# Designing a minibinder against a bacterial MerR family regulator

The target, a MerR family transcriptional regulator or possibly one domain of it: MDGGAVTKTASEKLYYKIGEIAETLNINTSVLRFWETQFDVLSPSKTRTGHRLYSQYDFEQIKEIYRLLYVQKLTIAGARSRISLKKRDKNRAEADPAELLQGLCHELKELRKLL

The starting minibinder, 94 residues long: SEELDEDMDLTISQSPDGKKVTVTLKRKGKKPLTAILDSPQAKKLYKRWKNDPKWRRQQQAMFRDAMRKVKAKGGDDDDYEDVFEGFVQYLLNQ

The predicted pose of the binder on its target:
């Protein structure tokens, strides 16, 4: 597919900024920052200047956290428990091995420079 | 040492006329952070904070742990302010 274009206009981006996610969910960015302290699955990358970059996987986890807390009204502990049970088995759709390989197999060697 | 490394004091108060609720975080050596709220959710928050000390202590502990994580990740004052604001929004949604 698009494979993680630099300027994300494709249907699936390589990374999202916190503001994009907050706007999509209609929540304050500060809520997402608090969730980072509460949910271990949220481990967004940071640029050297400290800007957070969320992968598609991170974004899916954030949407699930939103549903668990706001729709199902679980406690944070309950939501953590639910998330840890689910994460093994389901969607590898955007957890494309190529995304992770970007950092692994050093194909970053050149592609990083284009970023 | 660090028996008091939790020099963070999170409190919630209500104005005398009952119309405003203030969430205040005092930190050792730092300017206090405040959020001034006047919604129905804020009034419910204040009542629970006042009337349920076990719940209050649980929220204080959760917040303290959140701040420790920010510090461990090398967060700066803007990070602490963001997490404080996010925690206030979390409380309002309880």
């Amino acid at each position: 597919m698009d494979g993680g274009a630099v300027t994300k206009t494709a249907s699936e981006k390589l990374y999202y900024k916190i503001g994009e996610i907050a706007e999509t969910l209609n929540i304050n960015t500060s809520v997402l920052r608090f969730w980072e302290t509460q949910f271990d699955v949220l481990s967004p990358s940071k640029t050297r200047t400290g800007h957070r970059l969320y992968s598609q996987y991170d974004f899916e986890q954030i949407k699930e956290i939103y549903r668990l807390l706001y729709v199902q009204k679980l406690t944070i502990a309950g939501a953590r428990s639910r998330i840890s049970l689910k994460k093994r088995d389901k969607n590898r759709a955007e957890a494309d091995p190529a995304e992770l390989l970007q950092g692994l197999c050093h194909e970053l060697k050149e592609l990083r420079k284009l970023l | 040492s660090e028996e008091l490394d939790e020099d963070m004091d999170l409190t919630i108060s209500q104005s005398p006329d009952g119309k405003k609720v203030t969430v205040t975080l005092k930190r050792k050596g730092k300017k206090p952070l405040t959020a001034i709220l006047d919604s129905p959710q804020a009034k419910k928050l204040y009542k629970r904070w006042k009337n349920d000390p076990k719940w209050r202590r649980q929220q204080q502990a959760m917040f303290r742990d959140a701040m420790r994580k920010v510090k461990a990740k090398g967060g700066d004052d803007d990070d602490y302010e963001d997490v404080f604001e996010g925690f206030v929004q979390y409380l309002l949604n309880q």

The binder met a mostly helical site with two helices of its own. On helix 3, Met62 lay against target Gln38 and Ile76, while Ala66 and Lys69 met target Thr37. On helix 4, Asp79, Asp82 and Val83 gathered around target Arg33, and Phe87, Gln89 and Tyr90 covered a hydrophobic patch formed by target Val31, Phe34 and Ile76.

All structures and effects described here were computed, and none was confirmed by experiment. Each trial made one or more substitutions in the best design so far, called the reference, and was compared with it.

## Helix 4 and the surface around target Arg33

Trial 1 combined K73N and D82W. Binder Lys73 had only grazed target Glu36, whereas Asp82 had formed a salt bridge with target Arg33. The pair was predicted to impair binding severely and was discarded. Asn73 made no lasting contact, and Trp82 lay against target Thr29, Ser30 and Arg33. A bulky ring may have suited this polar surface poorly, though the two substitutions were not tested separately.

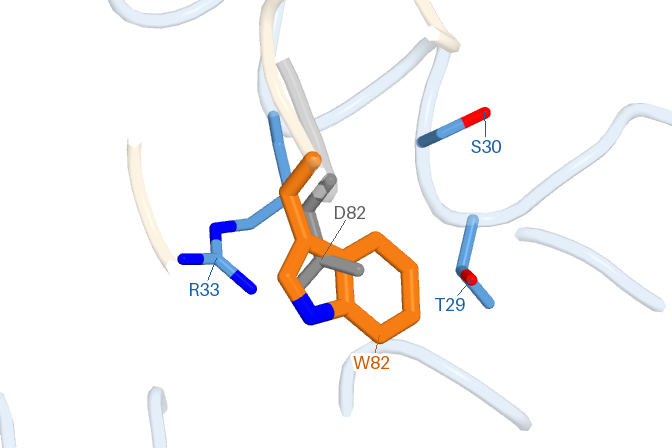
D82W beside target Thr29, Ser30 and Arg33, with the old side chain in gray, the new one in orange and target residues in blue. These views use one predicted model apiece and draw its polar contacts as dashes; the text goes by what most predictions agree on, which may be fewer bonds.

Trial 2 made D79Q, replacing an aspartate that had salt bridges to target Arg33 and Arg52. Predicted binding fell sharply, and the variant could not be placed reliably on the target. Glutamine can form hydrogen bonds but has no charge, so the loss of attraction to the arginines was the likely cause.

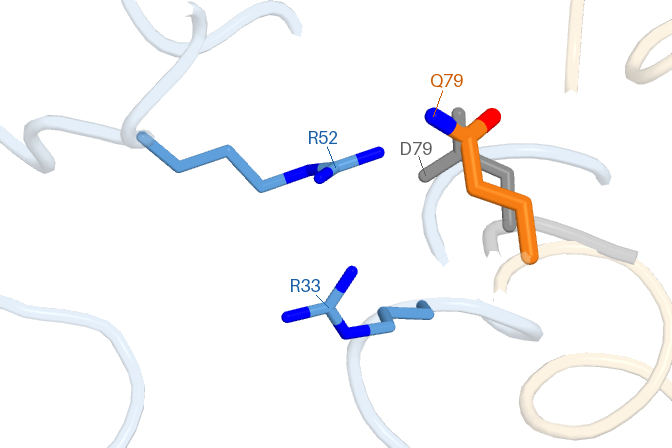
D79Q with target Arg33 and Arg52.

Trial 3 paired G86Q with Q89W. Binder Gly86 had brushed target Ser30, Val31 and Phe34, and Gln89 had rested on target Val31. A large impairment of binding was predicted, with no dependable bound arrangement. Both substitutions added bulk where helix 4 ran close to the target, and either might have crowded it.

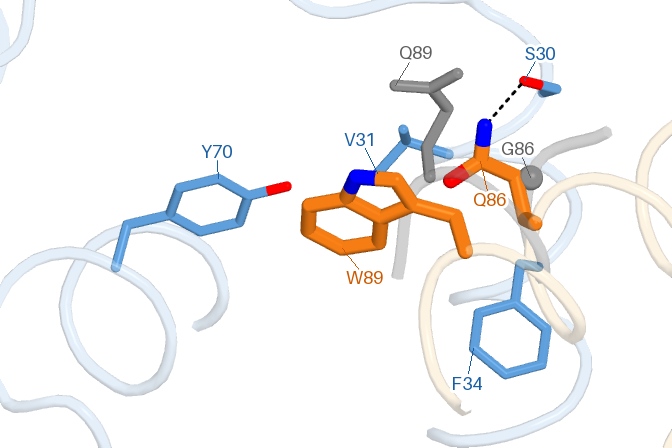
G86Q and Q89W among target Ser30, Val31, Phe34 and Tyr70.

In trial 4, D82E lengthened the acidic side chain that had lain against target Arg33 and paired with its charge. This was predicted to improve binding, and the variant became the reference. Glu82 still touched the arginine but showed no salt bridge in this model, so the contacts did not explain the gain. One possibility is that helix 4 benefited from losing aspartate, a relatively poor helix former.

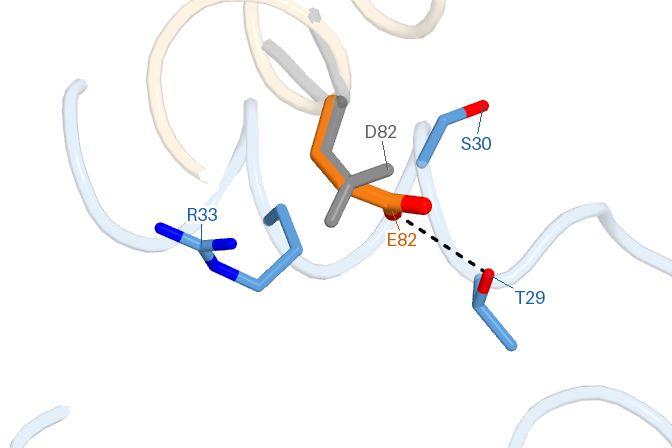
D82E next to target Thr29, Ser30 and Arg33.

Trial 5 introduced D79N and Q89N, where Asp79 had bridged target Arg33 and Arg52 and Gln89 had touched target Val31. Together they were predicted to impair binding greatly. Asn89 kept its contact, but Asn79 offered only a hydrogen bond to target Arg33. Since asparagine is nearly the size of aspartate, the missing charge was again the main suspect.

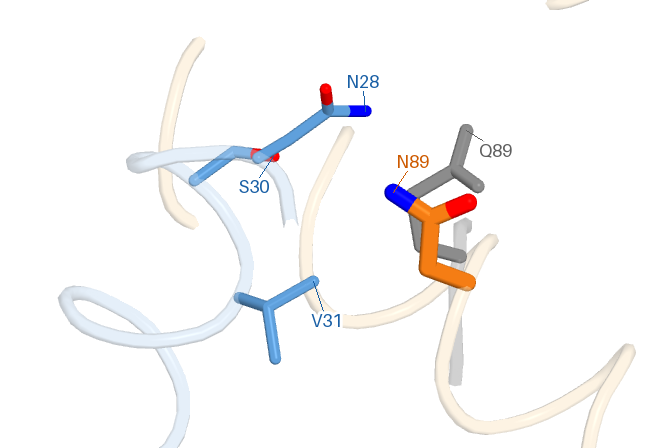
Q89N near target Asn28, Ser30 and Val31.

## Helices 3 and 4 opposite target Thr37 and Arg33

Trial 6 joined A66K to N93R. Binder Ala66 had sat against target Thr37, and Asn93 had just reached target Tyr70. Modelled binding was much worse, and the binder's position became uncertain. A long, charged lysine may not have fitted where alanine did, although the new arginine could also have contributed.

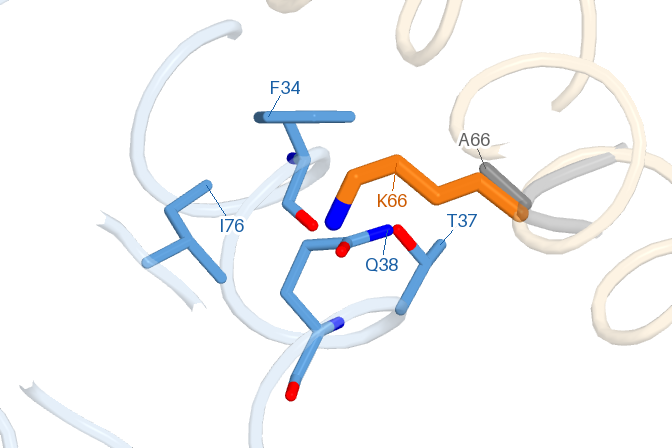
A66K laid onto the earlier design's pose, with target Phe34, Thr37, Gln38 and Ile76.

Trial 7 made M62P and D79E. In the reference, Met62 touched target Phe34, Gln38 and Ile76, and Asp79 paired with both target arginines. The substitutions were predicted to impair binding heavily. Pro62 kept target Ile76 and made a backbone hydrogen bond to target Gln38 but lost Phe34, while Glu79 only skimmed target Arg33. Elsewhere, Ala66 gained target Phe34, Asn93 settled against target Tyr70, and Val83 lost target Arg33. Proline may have distorted helix 3, or the longer acid may have misplaced its charge.

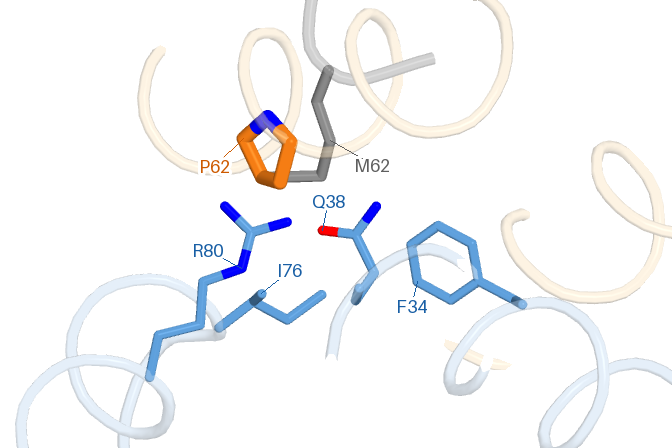
M62P with target Phe34, Gln38, Ile76 and Arg80.

Trial 8, E82A, trimmed the glutamate lying against target Arg33 to a methyl group. Predicted binding was essentially unchanged, and the reference kept Glu82. Ala82 still touched the arginine. Neither charge nor length seemed necessary here, which fitted the helix explanation for trial 4, since alanine and glutamate both favor helices more than aspartate does.

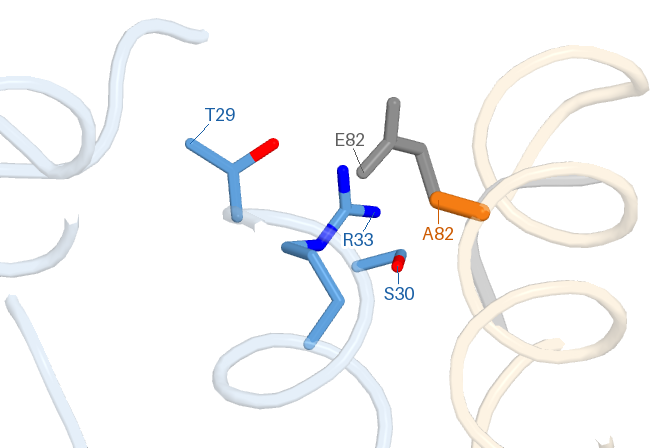
E82A beside target Thr29, Ser30 and Arg33.

Trial 9 combined D79H, at the aspartate bridging target Arg33 and Arg52, with E85A, at a glutamate in faint contact with target Ser30. The prediction was a severe impairment of binding. Ala85 remained a marginal contact. His79 lay against target Arg33 and hydrogen bonded to it, but the salt bridges were gone, which again pointed toward a need for negative charge at position 79.

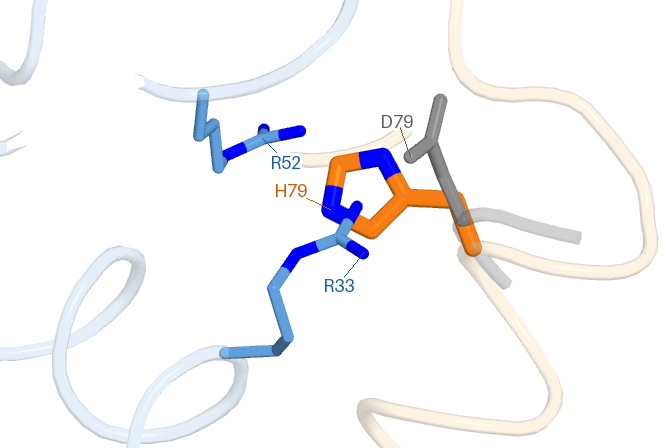
D79H facing target Arg33 and Arg52.

Trial 10 made F63A and E85Q. Binder Phe63 had no persistent target contact, and Glu85 had only brushed target Ser30. The pair was predicted to improve binding, and both substitutions joined D82E in the reference. Neither new residue gained a contact, but Ala66 and Val83 now reached target Phe34, and Glu82 reached target Ser30. The helices may have settled more snugly, though neither substitution could be credited alone.

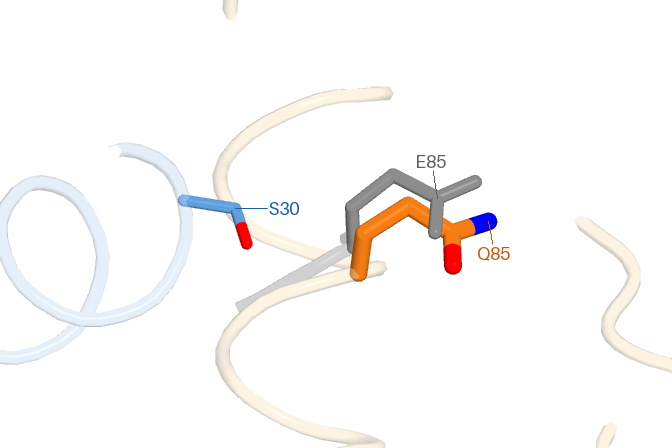
E85Q near target Ser30.

## The patch around target Phe34 and Val31

Trial 11 made A66R, at the alanine now nestled against target Phe34 and Thr37. Binding was predicted to suffer greatly, and no reliable placement of the binder emerged. The space between the helices probably could not accommodate a long, charged side chain, as trial 6 had suggested less directly.

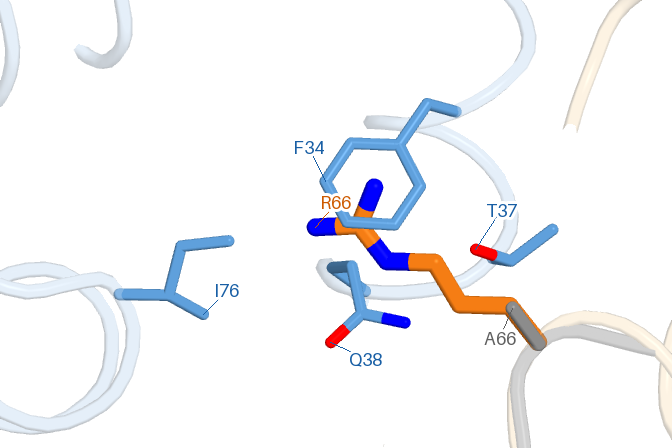
A66R laid onto the earlier design's pose, with target Phe34, Thr37, Gln38 and Ile76.

In trial 12, Y90F removed the hydroxyl from a ring that rested on target Phe34 and Ile76. This left predicted binding about where it was, so Tyr90 stayed. Phe90 kept both partners, suggesting that the ring supplied the useful contact and the hydroxyl added little.

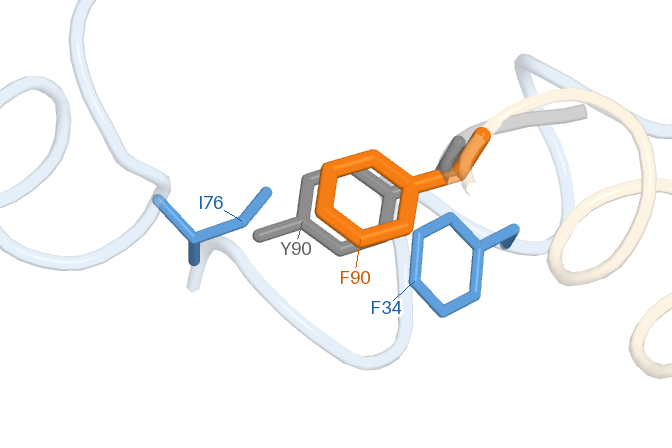
Y90F against target Phe34 and Ile76.

Trial 13 paired W55F with Q89N. Binder Trp55, on helix 3, had no stable target contact, and Gln89 had lain on target Val31. No appreciable change in binding was predicted, and neither substitution was kept. Asn89 still reached the valine. The apparent tolerance of this shorter amide strengthened the case that D79N had caused the loss in trial 5.

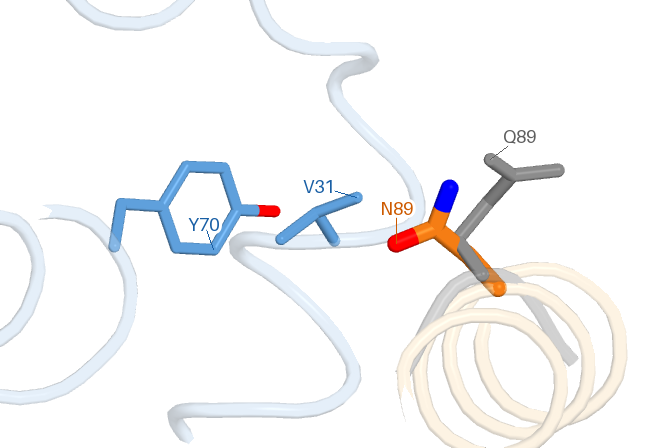
Q89N with target Val31 and Tyr70.

Trial 14, A66L, put a larger hydrophobic residue in place of the alanine touching target Phe34 and Thr37. It was predicted to impair binding strongly. Leu66 kept target Phe34 but lost Thr37, while Met62 lost target Ile76 and Val83 lost target Phe34. Leucine probably wedged the surfaces apart. Because it is uncharged, excess size was the simplest explanation shared by all the replacements of Ala66.

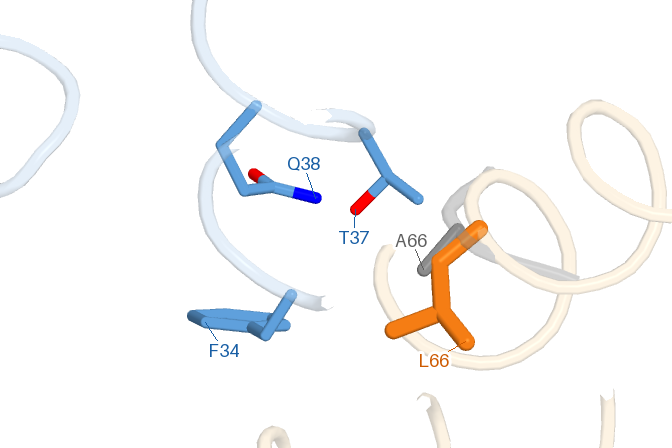
A66L among target Phe34, Thr37 and Gln38.

## The rim of the interface and the supporting fold

Trial 15 made Q41E on helix 2, where the glutamine had no regular contact with the target. The effect on predicted binding was negligible, and the reference stood. Glu41 also made no contact, so its charge was probably too distant to matter.

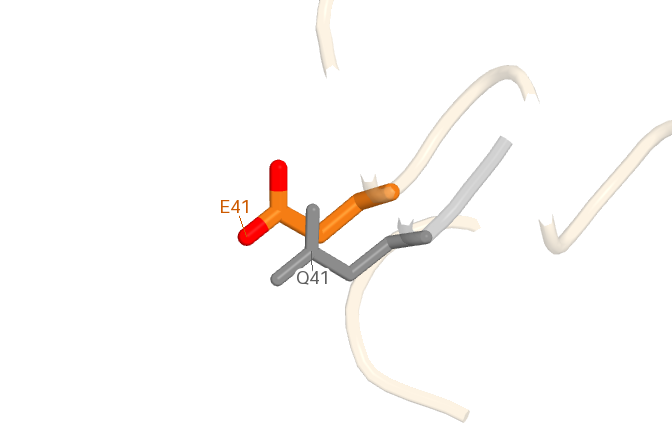
Q41E, with no target residue close enough to be drawn.

Trial 16 introduced Q60F at a helix 3 glutamine that had not engaged the target. Computed binding stayed about level, and Gln60 was retained. Phe60 found no target partner either, so the added hydrophobic surface presumably contributed nothing to the interface.

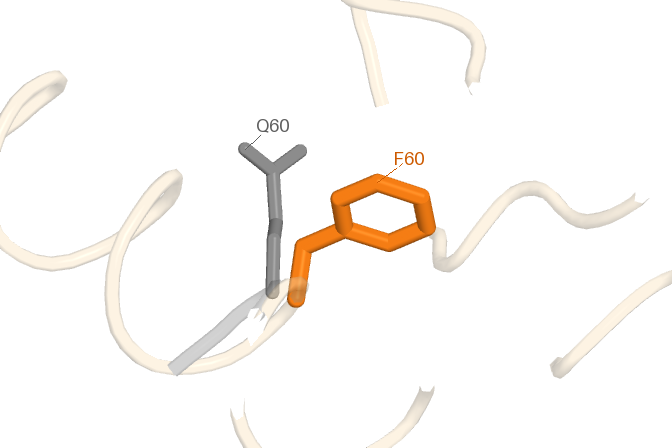
Q60F, with no target residue near enough to show.

Trial 17 combined Y80E and Q89N on helix 4. Tyr80 had lacked a consistent target contact, while Gln89 had touched target Val31. The pair was predicted neither to improve nor to impair binding noticeably, and was not carried forward. Asn89 held the valine contact and Glu80 found no partner. Even next to Asp79, an extra acid apparently offered little without reaching the target's arginines.

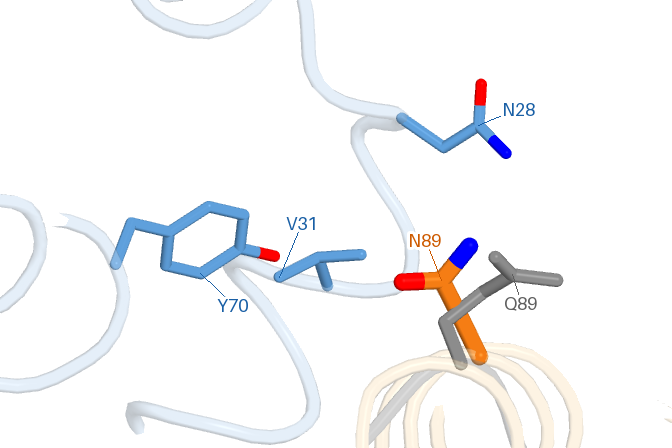
Q89N beside target Asn28, Val31 and Tyr70.

Trial 18 made W55F alone, at the tryptophan that had no lasting contact with the target. Predicted binding hardly moved, and the reference was retained. Phe55 likewise stayed out of the interface. This made it unlikely that two opposing effects had cancelled in trial 13.

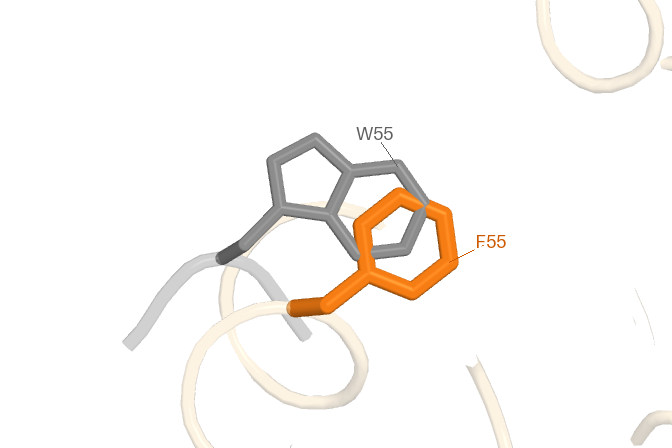
W55F, with no target residue within drawing range.

Trial 19 made T11S in the first strand, where threonine had no sustained target contact. Binding was predicted to remain much the same, and Thr11 stayed. Ser11 made no contact either, so the lost methyl group probably had no role at the interface.

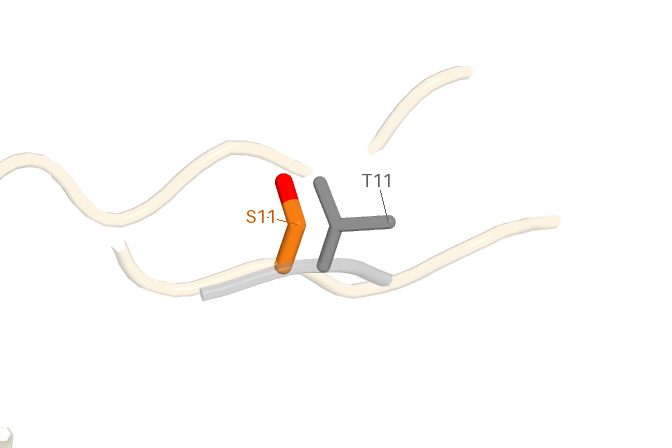
T11S, with no target residue close enough to appear.

## The whole interface

The best design carried F63A, D82E and E85Q. It was predicted to bind better than the starting design, and its interface was modelled with confidence.

Its sequence: SEELDEDMDLTISQSPDGKKVTVTLKRKGKKPLTAILDSPQAKKLYKRWKNDPKWRRQQQAMARDAMRKVKAKGGDDDDYEEVFQGFVQYLLNQ

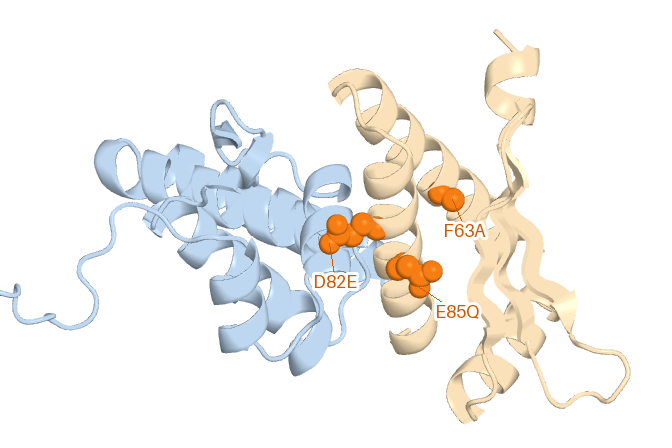
The final complex, with the target in pale blue, the binder in pale orange and side chains that differ from the start as orange spheres.

On the polar side of the site, the predictions favored aspartate at binder position 79. It formed a salt bridge with target Arg33 in the final model, and also with Arg52 in earlier ones. Every variant that replaced it fared far worse, although only D79Q was tested alone. Binder Glu82 ended with a salt bridge to target Arg33 and a hydrogen bond to target Thr29, yet alanine had served about as well, so a helix-friendly residue may be the main need there.

On the hydrophobic side, binder Met62, Ala66, Val83, Phe87 and Tyr90 surrounded target Phe34, with Met62 and Tyr90 also covering target Ile76. Nearby, binder Lys69 hydrogen bonded to the backbone of target Thr37. Positions 69, 83 and 87 were never varied, so their preferences remained untested.

Overall, the predictions favored a short acid at binder position 79, a very small side chain at 66 and nonpolar packing around target Phe34. They accepted tyrosine or phenylalanine at 90 and either amide at 89. They argued most clearly against neutralizing Asp79 or enlarging Ala66 and, from paired substitutions only, against proline at 62 or bulky replacements at 82, 86 and 89.